# A nanobody against a FeoA-like domain

The target is a ferrous iron transporter FeoA-like domain-containing protein from Planctomycetota. Its site combines hydrophobic strand residues, charges of both signs and a loop with exposed backbone. A binder has to cover the nonpolar surface while finding partners for the polar groups around it.

Target sequence: MMDRTLQSSFSTTGKSQMEKTNTKTLDKIQAGTAVRIAAIEAGRGLKNRLAAMGLLADVDIRVVRNDGAGQIIISVKSSKIILGRGMSHKVFVVEI

Starting nanobody (VHH): EVQLVESGGGLVQAGGSLRLSCVASGITLKNSRTAWYRQPPGNERDWVATIEGDDIEYADSVKGRFTVSRDNAKNTLYLQMNSLEPEDTATYYCWDANYPIWGQGTLVTVSS

The predicted pose of the binder on its target:
Amino acid sequence: MMDRTLQSSFSTTGKSQMEKTNTKTLDKIQAGTAVRIAAIEAGRGLKNRLAAMGLLADVDIRVVRNDGAGQIIISVKSSKIILGRGMSHKVFVVEI
Amino acid sequence: EVQLVESGGGLVQAGGSLRLSCVASGITLKNSRTAWYRQPPGNERDWVATIEGDDIEYADSVKGRFTVSRDNAKNTLYLQMNSLEPEDTATYYCWDANYPIWGQGTLVTVSS
């Protein structure tokens, strides 16, 4: 019943993949920015670890903290996840 | 209009070779980051290799067997696949980061 967070808002803001919206790696996204995962340039093992954390193509996430010091904190469905640069530079995103 | 069109897939025996092509229109591959991905039947899409400028990176599972190249005059990306194994069976996709955009895919089946 906790899915009573019925305030999960509509997202009406998707960008067309046919528009030019250059991707960036996740490690370069400033805190406060919402992004959508476009592709993951990682072998099967690392991709599976990212997927277990909820990081899959077409998933929306928000960057909570990015000090540029090697770790990034992101929010996926209200859960916070810490990623090192070894993972975050392999995740390609489009700002929403 | 931006478009990526893959071709060259087919049936090949294990140990064989195949070359895939990805023809781009509406973008210039020399100036972009492009990649090959593959999707095995019933599985998620896996990264294979990426080219940006002259820099090429490969997934460990294909290093030494697959080679990426680009023909700038034809605006075409190639994937040369050698020493094919049944585990290489997949639909192969071309991807470009600028839009981003996927091609339609070309099926490669490797029989034992």

Both chains are numbered sequentially, without an antibody numbering scheme. The structures and every effect on binding described here are computed, not measured.

At the start, the binder's CDR3 follows the target loop from Met18 to Thr23 and reaches target strand residues Ala39, Phe92 and Val94. CDR1 and CDR2 approach target Glu41, while the framework meets target Ile40, Arg44 and Lys47. Each trial is built on and compared with the template, the best design up to that point.

## CDR3 and CDR1

Trial 1. P100Q is expected to weaken the complex. In the template, Pro100 of CDR3 rests against target Thr23 and Val94. Glutamine is longer, polar and more flexible, and may fit this spot poorly, but the variant's pose is too uncertain to show how.

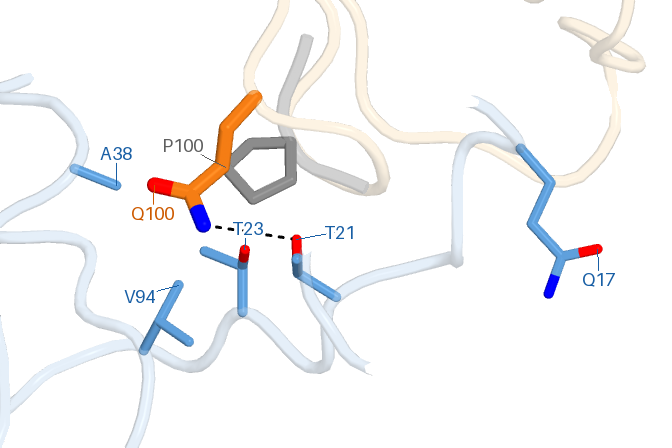
P100Q near target Thr21, Thr23 and Val94, with the old side chain gray, the new one orange and target residues blue. In every panel, a dashed line is a polar contact in that particular model; the discussion ignores those that don't recur across predictions.

Trial 2. W95D is flagged for a large predicted loss of affinity. The binder's Trp95 covers target Ala39 and Phe92, and with aspartate the complex cannot be placed reliably. A small charged group is probably a poor substitute for a broad ring on this nonpolar patch.

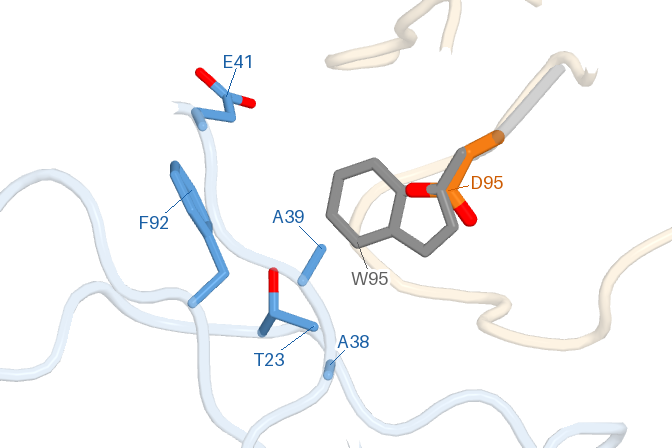
W95D laid onto the earlier pose, near target Ala39 and Phe92.

Trial 3. In the T28S variant, the modelled interaction is preserved. Neither threonine nor serine at this CDR1 position makes lasting contact with the target, so the missing methyl group seems unimportant. The template keeps Thr28.

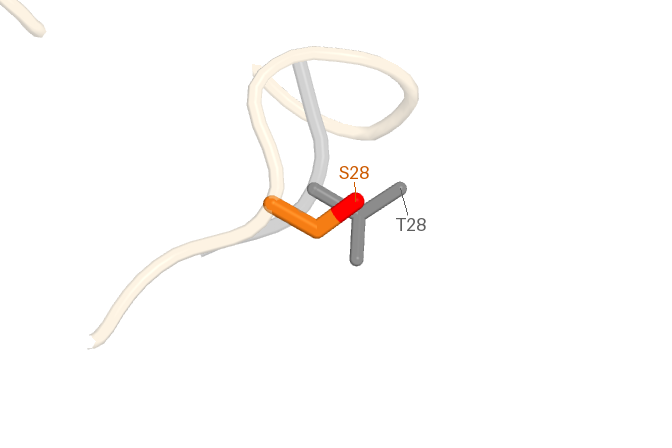
T28S, with no target residue close enough to draw.

Trial 4. Introduced into CDR3, A97F leaves predicted affinity about level. Like Ala97, the phenylalanine hydrogen-bonds through its backbone to target Thr23, and it also reaches target Phe92. However, the pose shifts, binder Trp95 loses Phe92, and some CDR3 hydrogen bonds to the target loop disappear. One aromatic contact appears to replace another, and Ala97 stays.

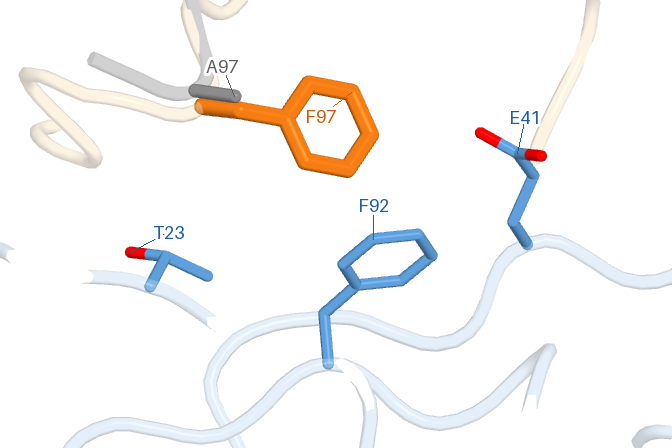
A97F near target Thr23 and Phe92, with the old binder laid onto the new pose.

Trial 5. Computationally, the binder carrying P100A binds comparably to the template. Alanine gives up proline's contacts with target Thr23 and Val94 and settles against target Thr21. Unlike proline, it has a backbone NH, and it forms a backbone hydrogen bond to Thr21, while binder Asn98 and Tyr99 each lose one there. The trade looks even, and Pro100 is retained.

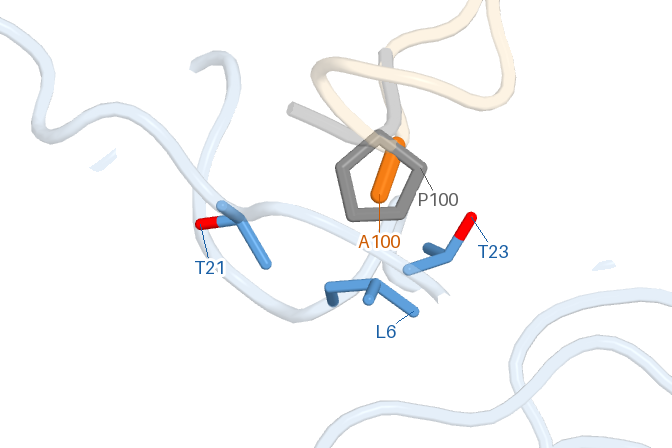
P100A near target Thr21 and Thr23, with the old binder laid onto the new pose.

Trial 6. Swap in R33N+I101V and the binder is predicted to be far weaker, with no dependable pose. Arg33 of CDR1 forms a salt bridge with target Glu41 and lies against Phe92, while Ile101 of CDR3 touches target Met18. Asparagine lacks arginine's charge and reach, and valine shortens a hydrophobic side chain. Either could contribute.

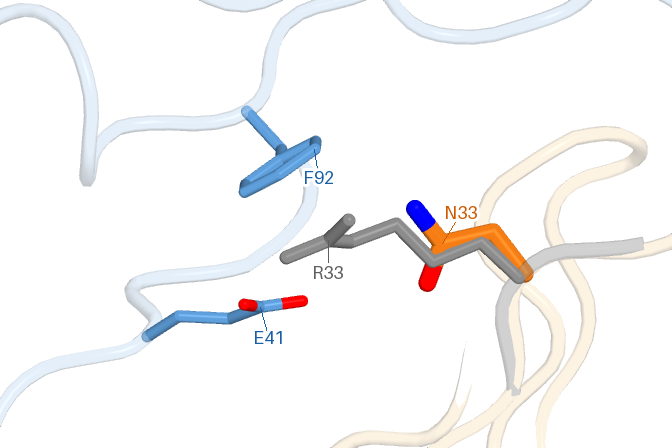
R33N laid onto the earlier pose, near target Glu41 and Phe92.

Trial 7. N98D+Y99W is expected to weaken the complex greatly. In the template, both residues hydrogen-bond through their backbones to the target loop, and Tyr99 lies along target Met18, Glu19 and Lys20. The added charge or the larger ring might disturb this pairing, but the variant has no reliable pose and the two effects cannot be separated.

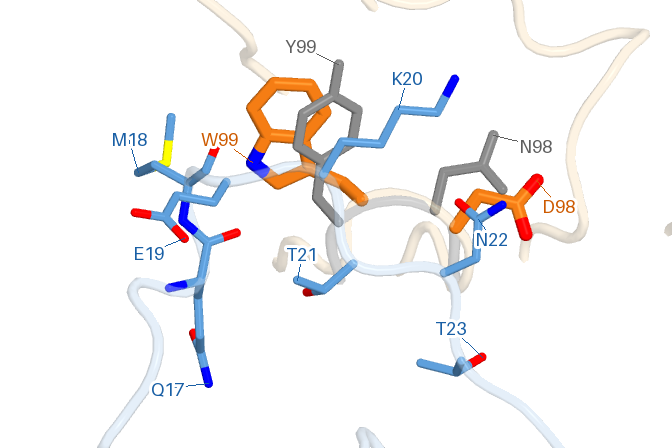
N98D+Y99W laid onto the earlier pose, beside the target loop from Gln17 to Thr23.

## CDR2 and CDR1

Trial 8. D54S is flagged as probably neutral for predicted affinity. This CDR2 position stays clear of the target with either side chain. Binder Tyr99 loses a hydrogen bond to target Thr21 at no apparent cost. The change is not kept.

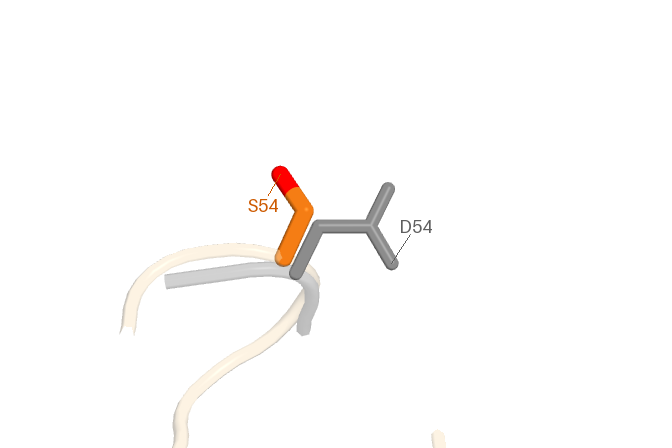
D54S, with no target residue within drawing range.

Trial 9. In the L29I+E57S variant, the modelled interaction is strengthened. Glu57 of CDR2 places a negative charge close to target Glu41, whereas the small, neutral serine only grazes it. Relief of that repulsion is a plausible explanation, since CDR1 position 29 has no persistent target contact either way, but neither change is tested alone. Both enter the template.

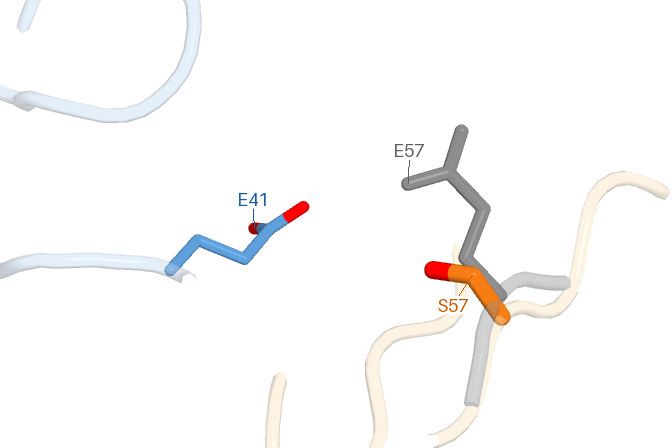
E57S beside target Glu41.

Trial 10. Introduced into CDR1, T34L improves predicted affinity. Neither side chain engages the target, although binder Asn98 gains a hydrogen bond to target Asn22. Leucine may act indirectly through packing within the nanobody, but the contacts do not establish a cause. Leu34 is carried forward.

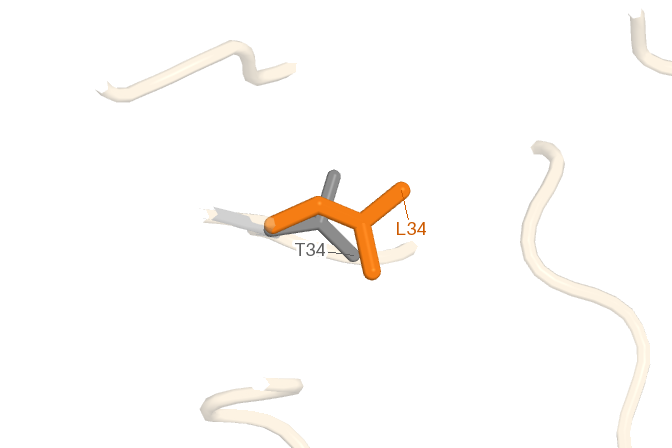
T34L, with no target residue near enough to show.

## CDR3 along the target loop, and the periphery

Trial 11. Computationally, the binder carrying Y99R binds less well than the template. Here Tyr99 leans on target Lys20 and hydrogen-bonds through its backbone to Thr21, while arginine merely brushes Thr21 and Asn22. Binder Tyr37 also loses its hydrogen bond to the backbone of target Ile40. The flat ring may seat CDR3 better than a flexible, charged chain does.

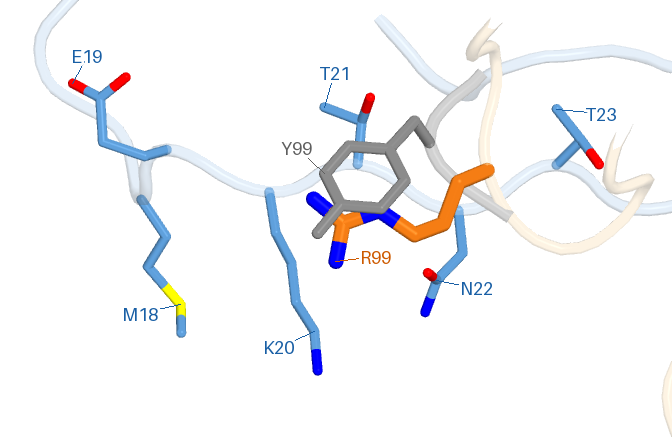
Y99R beside the target loop from Met18 to Thr23.

Trial 12. Swap in P100N and the binder is predicted to be stronger. Asparagine keeps the contact with target Thr23 and lets go of Val94. Binder Tyr37 now fits against target Ala39 and Ile40, and binder Tyr99 against target Met18, although several hydrogen bonds to the target loop are lost. The gain may come from closer packing around the site. Asn100 joins the template.

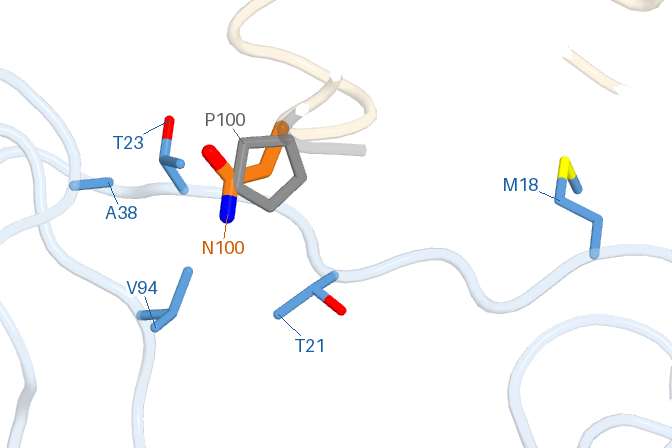
P100N near target Met18, Thr21, Thr23 and Val94.

Trial 13. D54S, applied to this newer template, is expected to leave the complex essentially unchanged. The position still lies outside the interface, and binder Tyr37 loses its contact with target Ala39 without evident penalty. Asp54 stays.

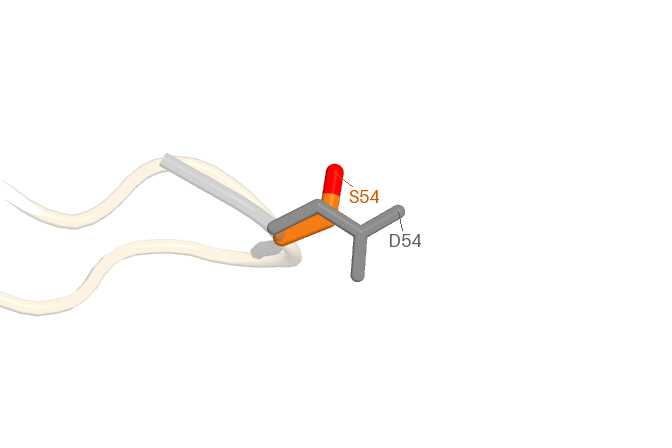
D54S, with no target residue close enough to appear.

Trial 14. N100A is flagged for a large predicted drop in affinity. Alanine touches target Thr21 instead of Thr23. Binder Tyr37, Trp95 and Tyr99 lose their contacts with target Ala39, Phe92 and Met18, respectively. Alanine matches proline in trial 5, but here it replaces asparagine on a different template. Asparagine seems to support packing across the interface that alanine cannot maintain.

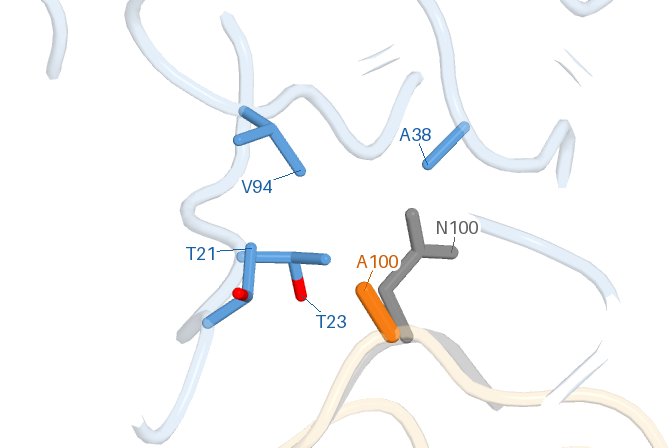
N100A near target Thr21, Thr23 and Val94.

Trial 15. In the T28S+D54S variant, the modelled interaction is preserved. Both positions remain away from the target, consistent with their separate trials. Binder Tyr99 slips off target Met18, so that contact alone does not appear decisive. Neither change is adopted.

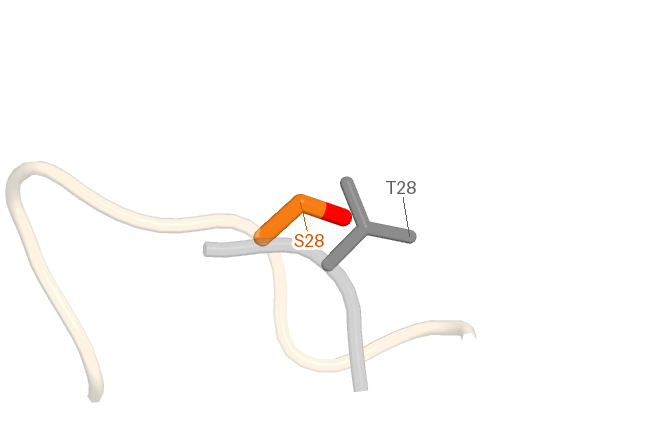
T28S, with no target residue near enough to draw.

## Around target Glu41 and Phe92

Trial 16. Introduced together, R33V+Y99I severely compromise predicted affinity, and the pose becomes uncertain. Valine cannot reproduce Arg33's salt bridge to target Glu41 and has less reach toward Phe92. Isoleucine removes the ring that touches target Met18. The pair leaves the share of each change open.

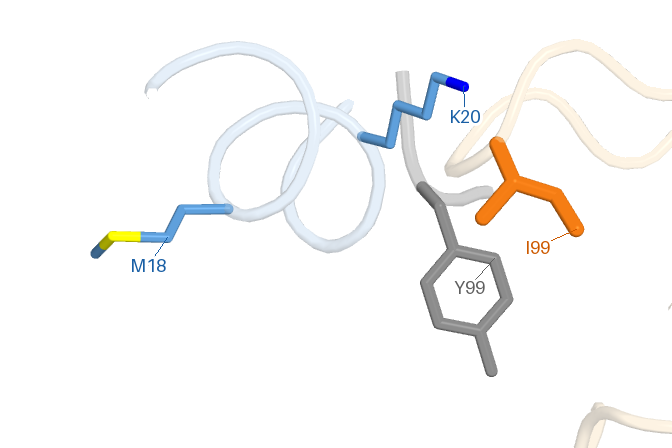
Y99I near target Met18 and Lys20.

Trial 17. Computationally, the binder carrying T50M+N100R binds far less well than the template, with no trustworthy pose. Thr50 of CDR2 hydrogen-bonds to target Glu41 through a hydroxyl group that methionine lacks. Arginine puts a long, charged chain where Asn100 meets target Thr23. Either change could account for the loss.

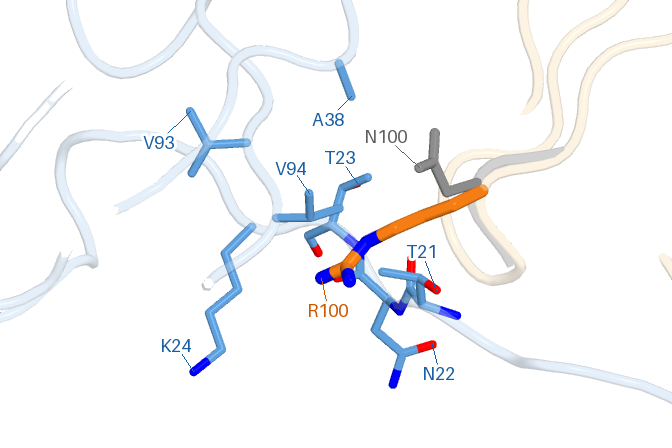
N100R laid onto the earlier pose, near target Thr21, Thr23 and Val94.

Trial 18. Swap in A97Q+Y99I and the binder is predicted to be weaker. Gln97 keeps a hydrogen bond to target Thr23 and reaches Phe92, which binder Arg33 no longer touches. Ile99 loses target Met18 and only skims Thr21 and Asn22. A new hydrogen bond from binder Trp47 to target Glu41 does not appear to compensate. The milder loss than in trial 16, which shares Y99I, hints that Arg33 matters.

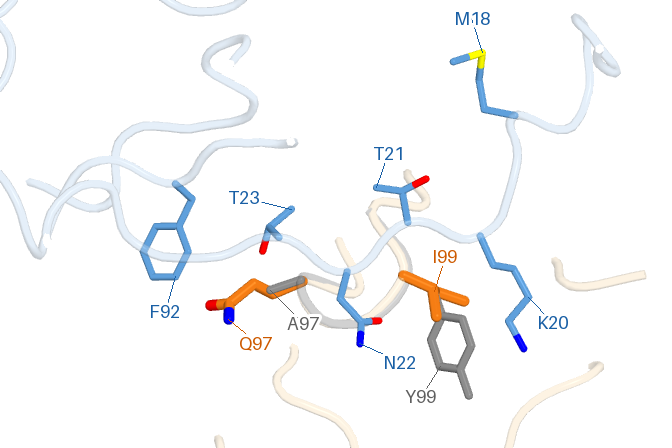
A97Q+Y99I near target Met18, Thr21, Asn22, Thr23 and Phe92.

Trial 19. W95V is expected to weaken the complex sharply. Trp95 spans target Thr23, Ala39 and Phe92, while valine holds on to none of them. The pose moves, and binder Tyr37 loses its contacts with target Ala39 and Ile40. With W95D, this suggests that the position needs a large side chain, as hydrophobicity alone is not enough.

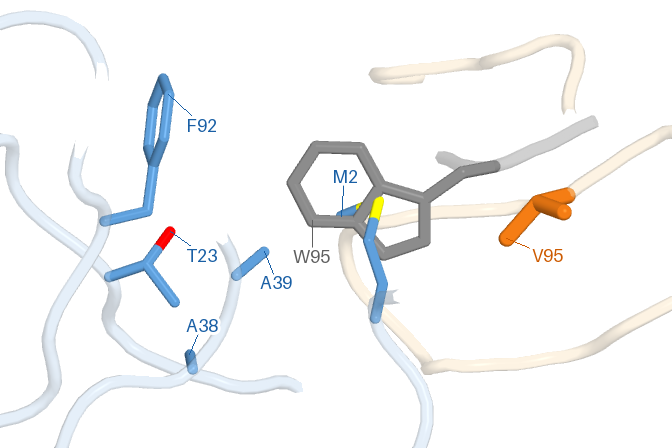
W95V near target Thr23, Ala39 and Phe92.

## The resulting interface

The best design overall comes from trial 12 and carries L29I+T34L+E57S+P100N. It has a confidently modelled interface and is predicted to bind far better than the starting nanobody.

Final sequence: EVQLVESGGGLVQAGGSLRLSCVASGITIKNSRLAWYRQPPGNERDWVATIEGDDISYADSVKGRFTVSRDNAKNTLYLQMNSLEPEDTATYYCWDANYNIWGQGTLVTVSS

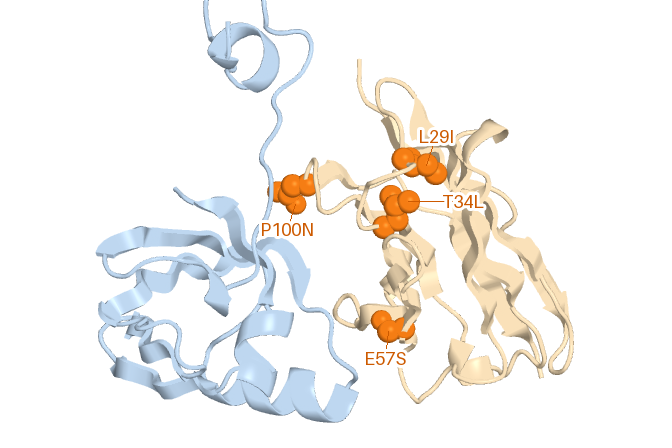
The final complex, with the target pale blue, the binder pale orange and side chains that differ from the start as orange spheres.

## What this target wants from a binder

The predictions favor a large aromatic side chain at binder position 95, covering target Ala39 and Phe92. Around target Glu41, they favor Arg33 for its positive charge, Thr50 for its hydroxyl and a small neutral residue at 57, although all three are tested only in paired changes.

Along the target loop, the favored CDR3 has a backbone hydrogen bond from position 97 to target Thr23, tyrosine at 99 and a compact amide, asparagine, at 100. Leucine at 34 helps without touching the target, while positions 28 and 54 tolerate serine.

The framework also carries the modelled interface, though no trial varies it. Binder Tyr37 meets target Ala39 and Ile40, binder Trp47 lies over target Glu41 and Ala42, and binder Glu44 and Asp46 supply negative charge to the basic patch formed by target Arg44 and Lys47.

The predictions argue against shrinking Trp95, replacing Tyr99, or using glutamine or alanine in place of Asn100. Negative charge beside target Glu41 is probably best avoided, and added bulk at 97 brings no predicted benefit.